Researcher: The target is a bacterial addiction module antidote protein of the HigA family, and the binder is a nanobody, numbered sequentially along its chain.

Target: MIHEPLHPGEIIKELCINATGLTVTQVAKKLGVDRTTFSRLINGHAGISPEMAVRLSIALETPAAMWMNLQRDFDLYKAEKRRKKLRVEKITQAAA

Starting design: EVQLVESGGGLVQPGGSLRLSCAASGRTSSLLAMGWFRQAPGQEREFVALINLILGKTDYSDSAKGRFTISRDNAKNTVYLQMNSLKPEDTGVYFCAASRKLSRNMDYWGQGTQVTVSS

How does the nanobody sit?

Modeller: In CDR1, the Gly26 backbone hydrogen-bonds to target His3, Ser30 rests on target Leu6, and Leu32 meets target Leu6, Ile11 and Glu14. CDR2's Ile54 and Leu55 cover target Leu15, with Ile54 also reaching Met66. CDR3's Lys101 and Leu102 lie against target Glu14. All structures and binding effects here are computed, not measured, and may be mistaken.

Researcher: Call the best design so far the template, and compare each mutant with it. What does binder Leu32 to Met do?

Modeller: Predicted binding is weaker. Leucine fits against target Leu6, Ile11 and Glu14, but the methionine mutant cannot be placed reliably, so the cause is unclear.

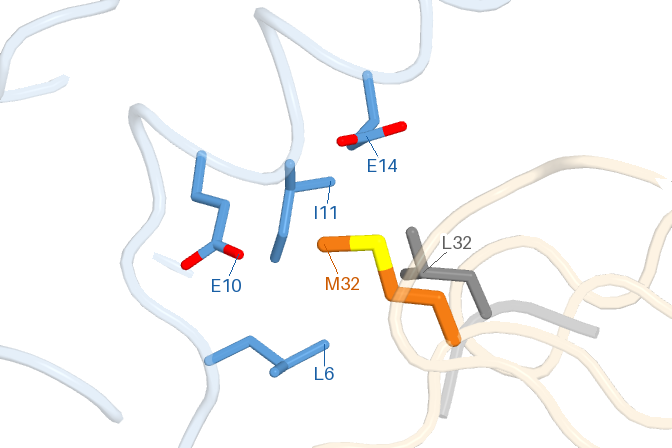
Leu32 to Met near target Leu6, Ile11 and Glu14, with the old side chain gray, the new orange and target residues blue. Here and below, any dashes link polar atoms that lie close in one sampled model; the description keeps to bonds found in a majority of the models.

Researcher: And Ile54 to Tyr?

Modeller: It is predicted to be neutral, so the template stays. The ring keeps target Leu15 and Met66 and adds Ile11 and Leu70, while binder Leu102 loses its packing on target Glu14, perhaps offsetting the gain.

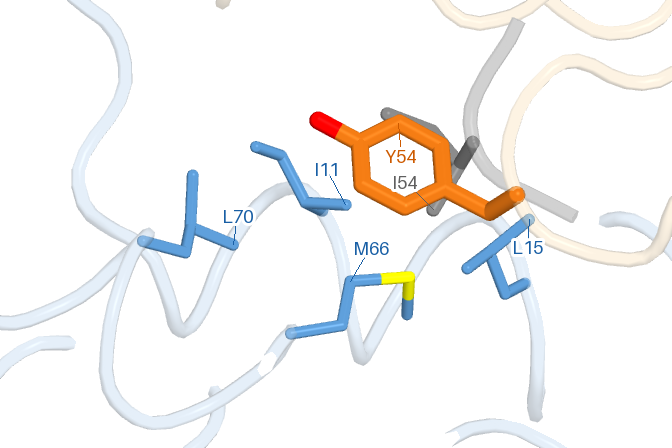
Ile54 to Tyr with target Ile11, Leu15, Met66 and Leu70.

Researcher: What about Gly26 to Tyr, Arg27 to Leu, Leu32 to Ser and Ile54 to Leu together?

Modeller: This mutant underperforms in silico, and its position is uncertain. Serine offers little to cover target Leu6 and Ile11 where Leu32 sits, but no single replacement can be blamed.

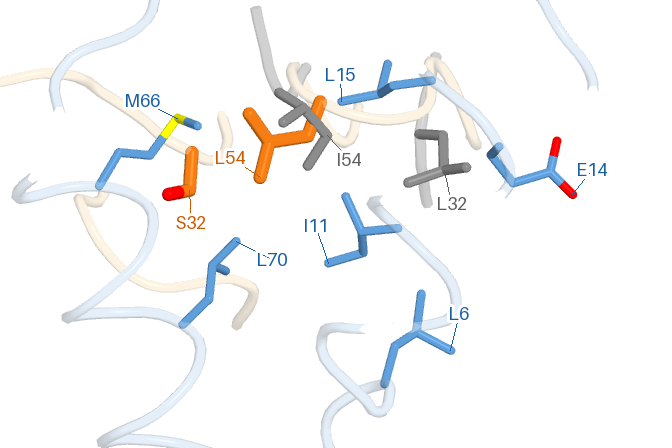
Ile54 to Leu and Leu32 to Ser near target Leu6, Ile11, Leu15 and Met66.

Researcher: What about Ser29 to Thr, Ser30 to Trp, Leu32 to Met and Ile54 to Tyr?

Modeller: Predicted binding is stronger, and this becomes the template. Where Ser29 only grazes the target, Thr29 hydrogen-bonds to its Glu4 backbone. Trp30 does too, while keeping the Leu6 contact. Met32 lies on target Glu14 and Leu15, and Tyr54 on Ile11 and Leu70. Neither of those two helps alone, so the benefit may depend on the combination.

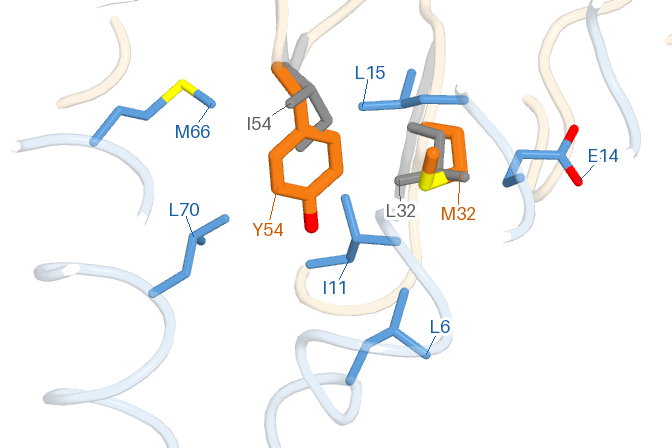
Ile54 to Tyr and Leu32 to Met with target Ile11, Glu14, Leu15 and Leu70.

Researcher: How does Tyr54 to His fare?

Modeller: It is predicted to be strongly deleterious, with no dependable binding arrangement. A smaller, more polar ring probably suits the greasy target Ile11 and Leu70 poorly.

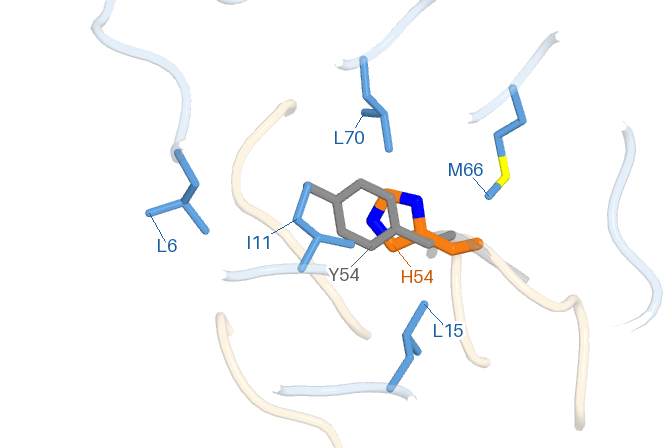
Tyr54 to His near target Ile11 and Leu70.

Researcher: And Leu31 to Phe?

Modeller: It outperforms the template in silico and is carried forward. Neither side chain touches the target consistently, though binder Lys101 now packs against target Glu14. The effect may be indirect, through the shape of CDR1.

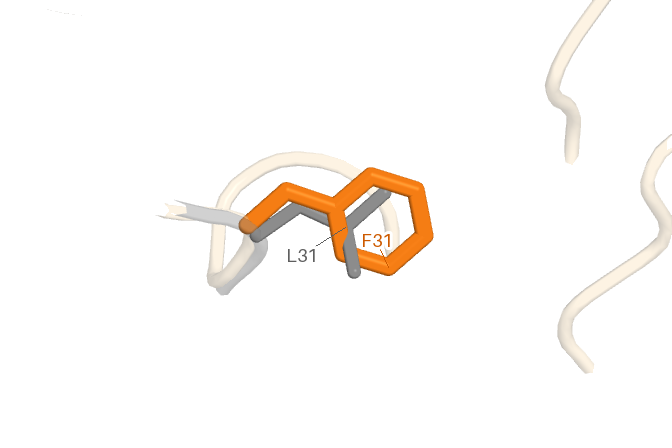
Leu31 to Phe, with no target residue close enough to draw.

Researcher: What happens with Gly26 to Arg?

Modeller: Predicted binding is much stronger, giving a new template. Position 26 loses its bond to target His3, and the arginine finds no lasting partner. Binder Thr29 and Trp30 give up their bonds to target Glu4, and Trp30 leaves Leu6. In exchange, binder Arg27 forms a salt bridge with target Asp73, while Thr29 bonds backbone to backbone with target Leu6 and packs against Leu70. Replacing flexible glycine plausibly favors a different loop shape.

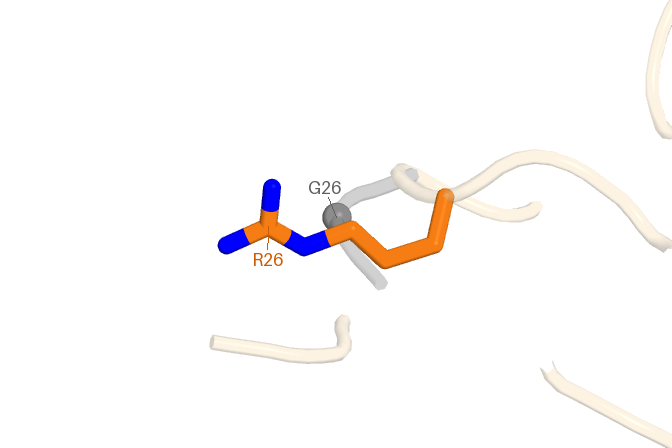
Gly26 to Arg, with the old binder laid onto the new pose and no target residue close enough to draw.

Researcher: What if Phe31 goes back to Leu?

Modeller: The mutant underperforms badly in silico. Phe31 only brushes target Leu6, yet without it the nanobody shifts. Binder Thr29 and Met32 lose their links to Leu6, and Trp30 moves off target Glu4 onto Leu6. The ring seems to support its neighbors.

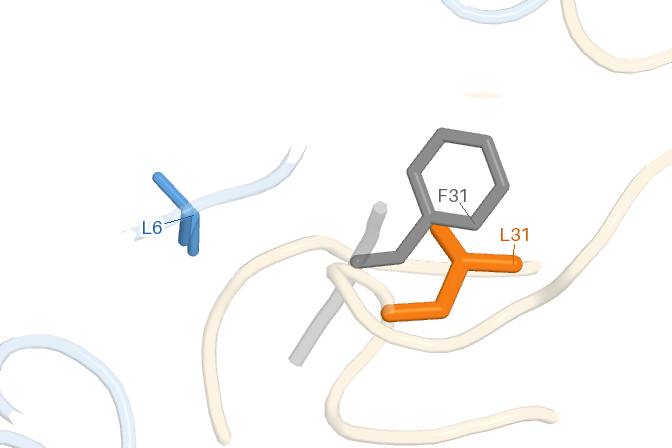
Phe31 to Leu beside target Leu6.

Researcher: What about Thr29 to Trp, Trp30 to Phe, Met32 to Trp and Arg100 to Tyr?

Modeller: Predicted binding is far weaker, and no convincing complex emerges. All four originals engage the target, with Trp30 covering His3 to Pro5 and Arg100 packing on Ile2 and Leu6 while bonding to the Glu4 backbone. The added bulk may crowd this stretch.

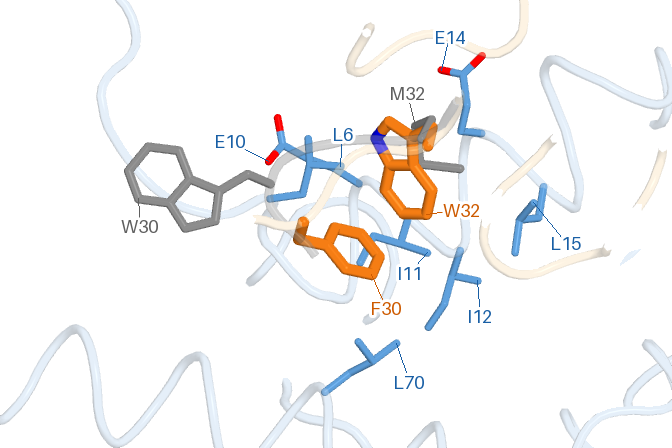
Trp30 to Phe and Met32 to Trp, laid onto the template's pose, near target Leu6, Ile11 and Glu14.

Researcher: And Tyr108 to His, in CDR3?

Modeller: There is no real change in predicted binding, so tyrosine stays. Its hydrogen bond to the target Ile2 backbone disappears, but binder Trp30 and Phe31 gain contact with Ile2, possibly compensating.

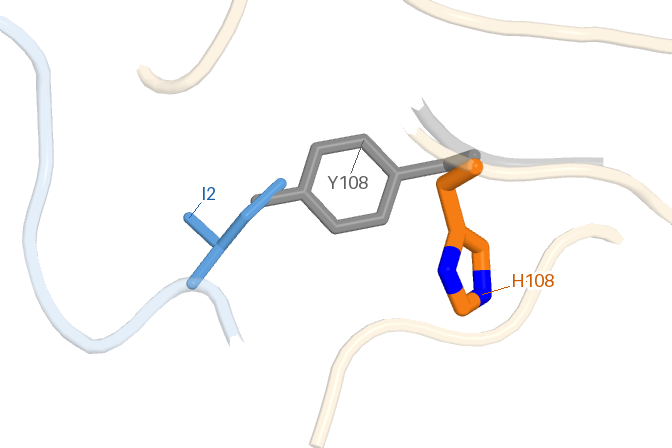
Tyr108 to His beside target Ile2.

Researcher: What of Thr29 to Ile, Arg100 to Lys, Lys101 to Arg and Leu102 to Gly?

Modeller: The set is predicted to be highly deleterious, and its placement is unresolved. It alters residues holding both target Leu6 and Glu14. The positive charges remain, but glycine cannot supply Leu102's side-chain packing. The individual effects cannot be separated.

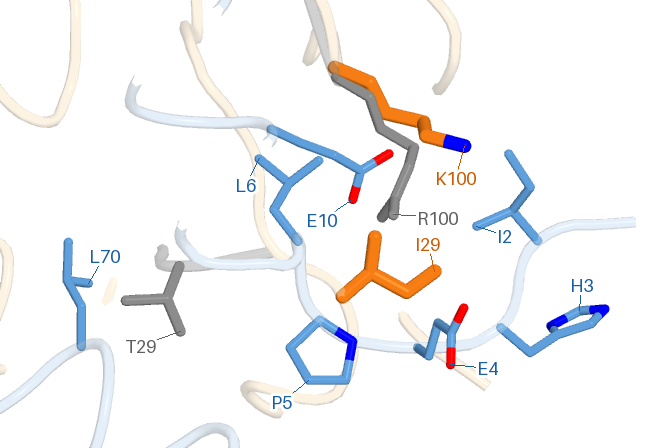
Thr29 to Ile and Arg100 to Lys, laid onto the template's pose, near target Ile2, Glu4, Leu6 and Leu70.

Researcher: And Thr28 to Ile, Trp30 to Ser, Met32 to Leu and Tyr54 to Ile?

Modeller: Much weaker binding is predicted. Position 28 remains without a steady partner. Ser30 abandons target His3 to Pro5, Leu32 lacks Leu6 and Ile11, and Ile54 trades Ile11 and Leu70 for Leu15, Met66 and Trp67. Binder Thr29 also loses its hold. New contacts from binder Arg26, Arg100 and Leu102 apparently cannot make up for this.

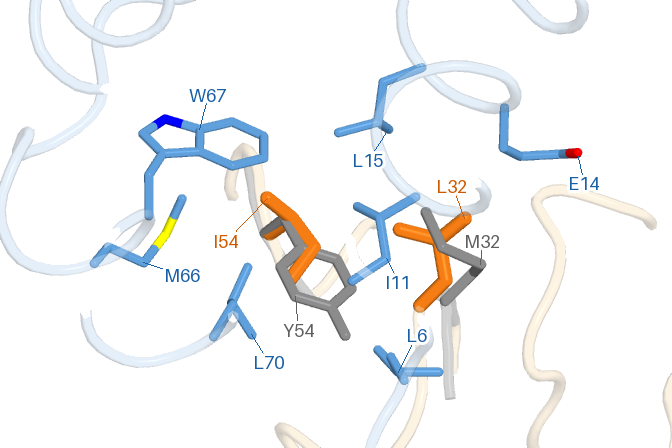
Tyr54 to Ile and Met32 to Leu with target Ile11, Leu15, Met66 and Leu70.

Researcher: What does Asn52 to Asp do?

Modeller: It performs about the same in silico and is not kept. Both residues just skim target Leu15, so the added charge probably matters little at this edge.

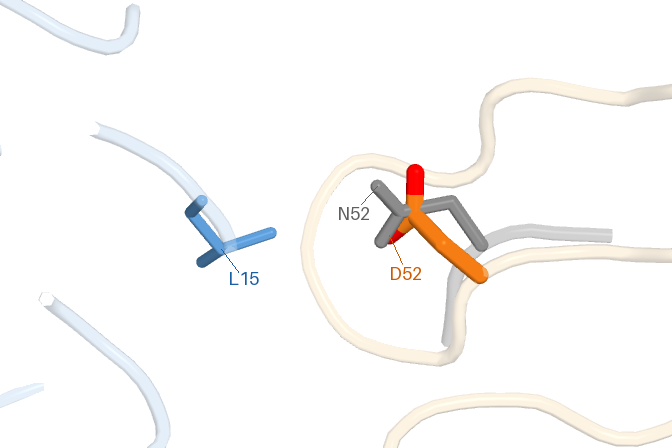
Asn52 to Asp beside target Leu15.

Researcher: And Tyr54 to Phe?

Modeller: Predicted binding weakens. Phenylalanine keeps target Ile11 and Leu70 and adds Leu15 and Met66, but binder Thr29 loses its backbone bond to target Leu6. Removing the hydroxyl may reseat the ring at CDR1's expense.

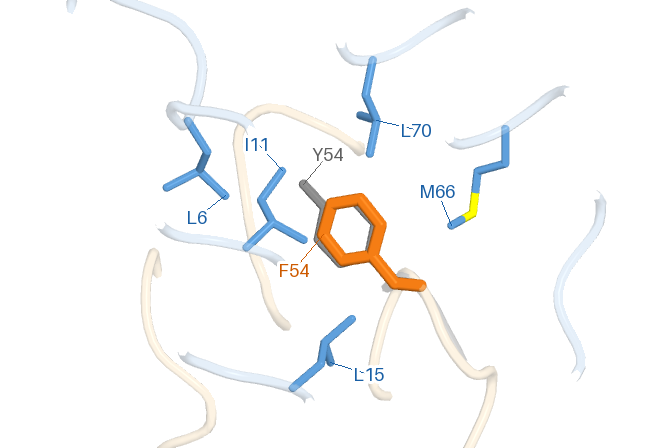
Tyr54 to Phe with target Ile11, Leu15, Met66 and Leu70.

Researcher: How about Arg100 to Glu?

Modeller: That is predicted to be strongly deleterious. Glutamate bonds to and packs against target His3, giving up arginine's contacts with Ile2, Glu4 and Leu6. Binder Thr29 loses its backbone bond, and Trp30 leaves target Glu4 and Pro5. A shorter, negative side chain likely fits poorly beside the acidic Glu4.

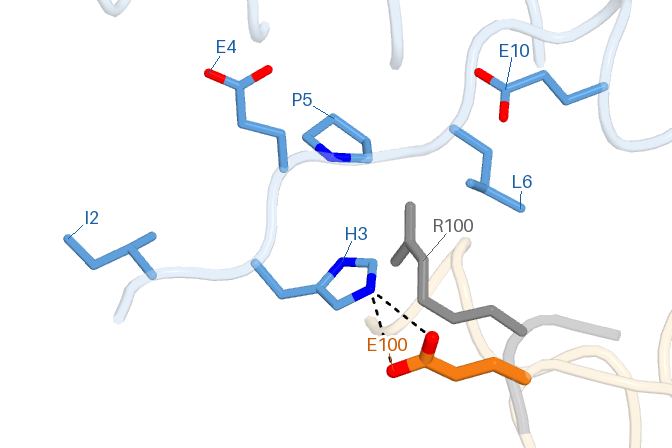
Arg100 to Glu with target Ile2, His3, Glu4 and Leu6.

Researcher: What about Thr29 to Leu, Trp30 to Ser, Met32 to Leu and Leu55 to Tyr?

Modeller: This mutant underperforms by a wide margin in silico, without a trustworthy structure. Three CDR1 contact residues change along with Leu55, which covers target Leu15, so the cause is unassigned.

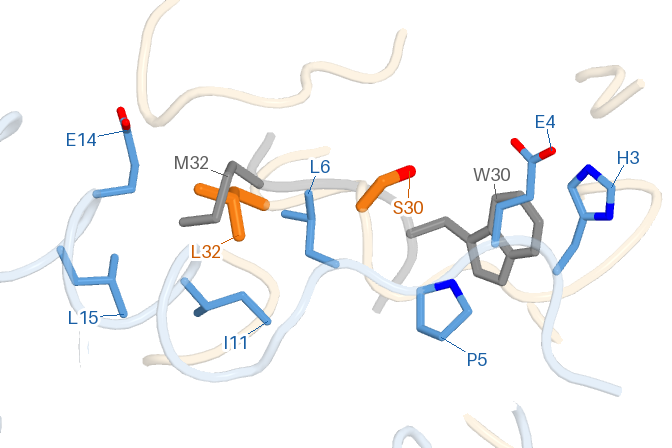
Met32 to Leu and Trp30 to Ser near target His3, Pro5, Leu6 and Ile11.

Researcher: And Leu55 to Ser alone?

Modeller: Predicted binding is much weaker, and the docking is uncertain. Small, polar serine presumably cannot cover target Leu15 as leucine does.

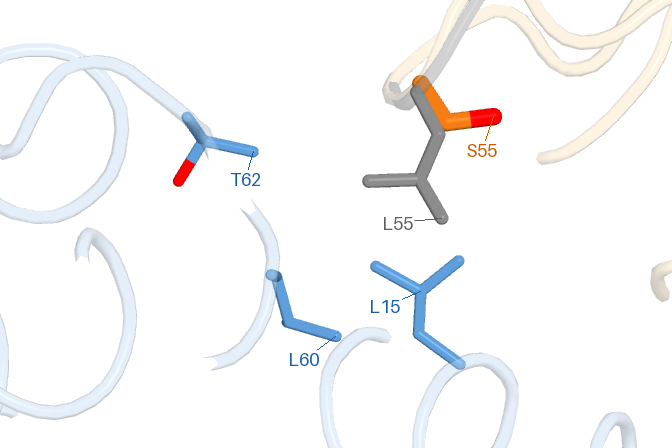
Leu55 to Ser, laid onto the template's pose, near target Leu15, Leu60 and Thr62.

Researcher: And Leu55 to Trp?

Modeller: It falls far below the template in silico. Tryptophan keeps target Leu15 and reaches Leu60, but binder Lys101 loses target Glu14. Alongside serine, this suggests that the site needs a nonpolar residue of moderate size.

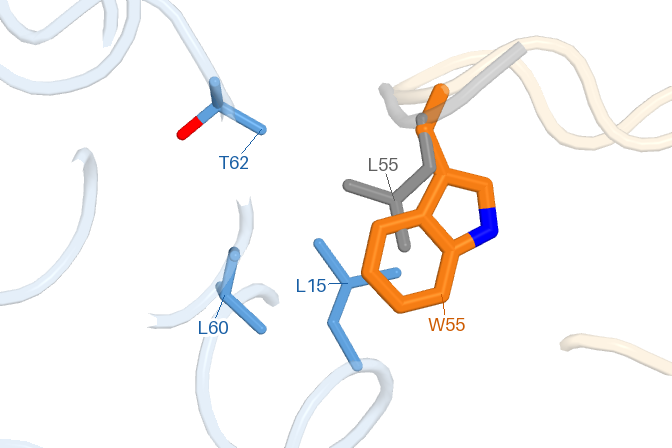
Leu55 to Trp with target Leu15 and Leu60.

Researcher: What about Met32 to Leu alone?

Modeller: It is predicted to be deleterious. Leucine retains target Leu6, Glu14 and Leu15 but misses Ile11, which the longer methionine reaches. The starting design prefers leucine, so the choice seems to depend on the surrounding residues.

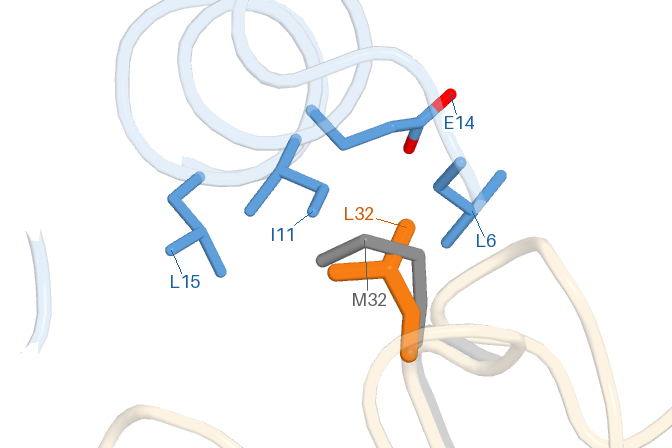
Met32 to Leu with target Leu6, Ile11, Glu14 and Leu15.

Researcher: Which design is best overall?

Modeller: The template carrying Gly26 to Arg, Ser29 to Thr, Ser30 to Trp, Leu31 to Phe, Leu32 to Met and Ile54 to Tyr. Its predicted binding is far stronger than the starting design's, with moderate confidence in the interface.

Final design: EVQLVESGGGLVQPGGSLRLSCAASRRTTWFMAMGWFRQAPGQEREFVALINLYLGKTDYSDSAKGRFTISRDNAKNTVYLQMNSLKPEDTGVYFCAASRKLSRNMDYWGQGTQVTVSS

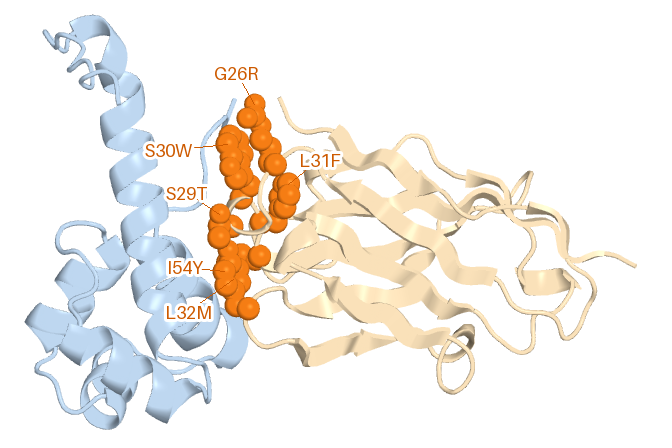
The final complex, with the target pale blue, the binder pale orange and side chains differing from the start as orange spheres.

Researcher: So what does this target want?

Modeller: The predictions favor a binder that holds the target's N-terminal stretch and covers the neighboring nonpolar patch. Binder Thr29 pairs with the Leu6 backbone, aromatic Trp30 covers His3 to Pro5, and long, positive Arg100 reaches Ile2, Glu4 and Leu6. Binder Arg27 supplies the charge for target Asp73, while Arg26 and Phe31 appear to shape the loop.

On the target's helices, they favor flexible Met32 against Ile11, Tyr54 over Ile11 and Leu70, and medium-sized Leu55 on Leu15, with binder Lys101 and Leu102 against Glu14. They argue against glutamate at binder position 100, histidine or phenylalanine at 54, very small or bulky residues at 55, leucine at 31, and extra contacts that come at the cost of Thr29's backbone bond.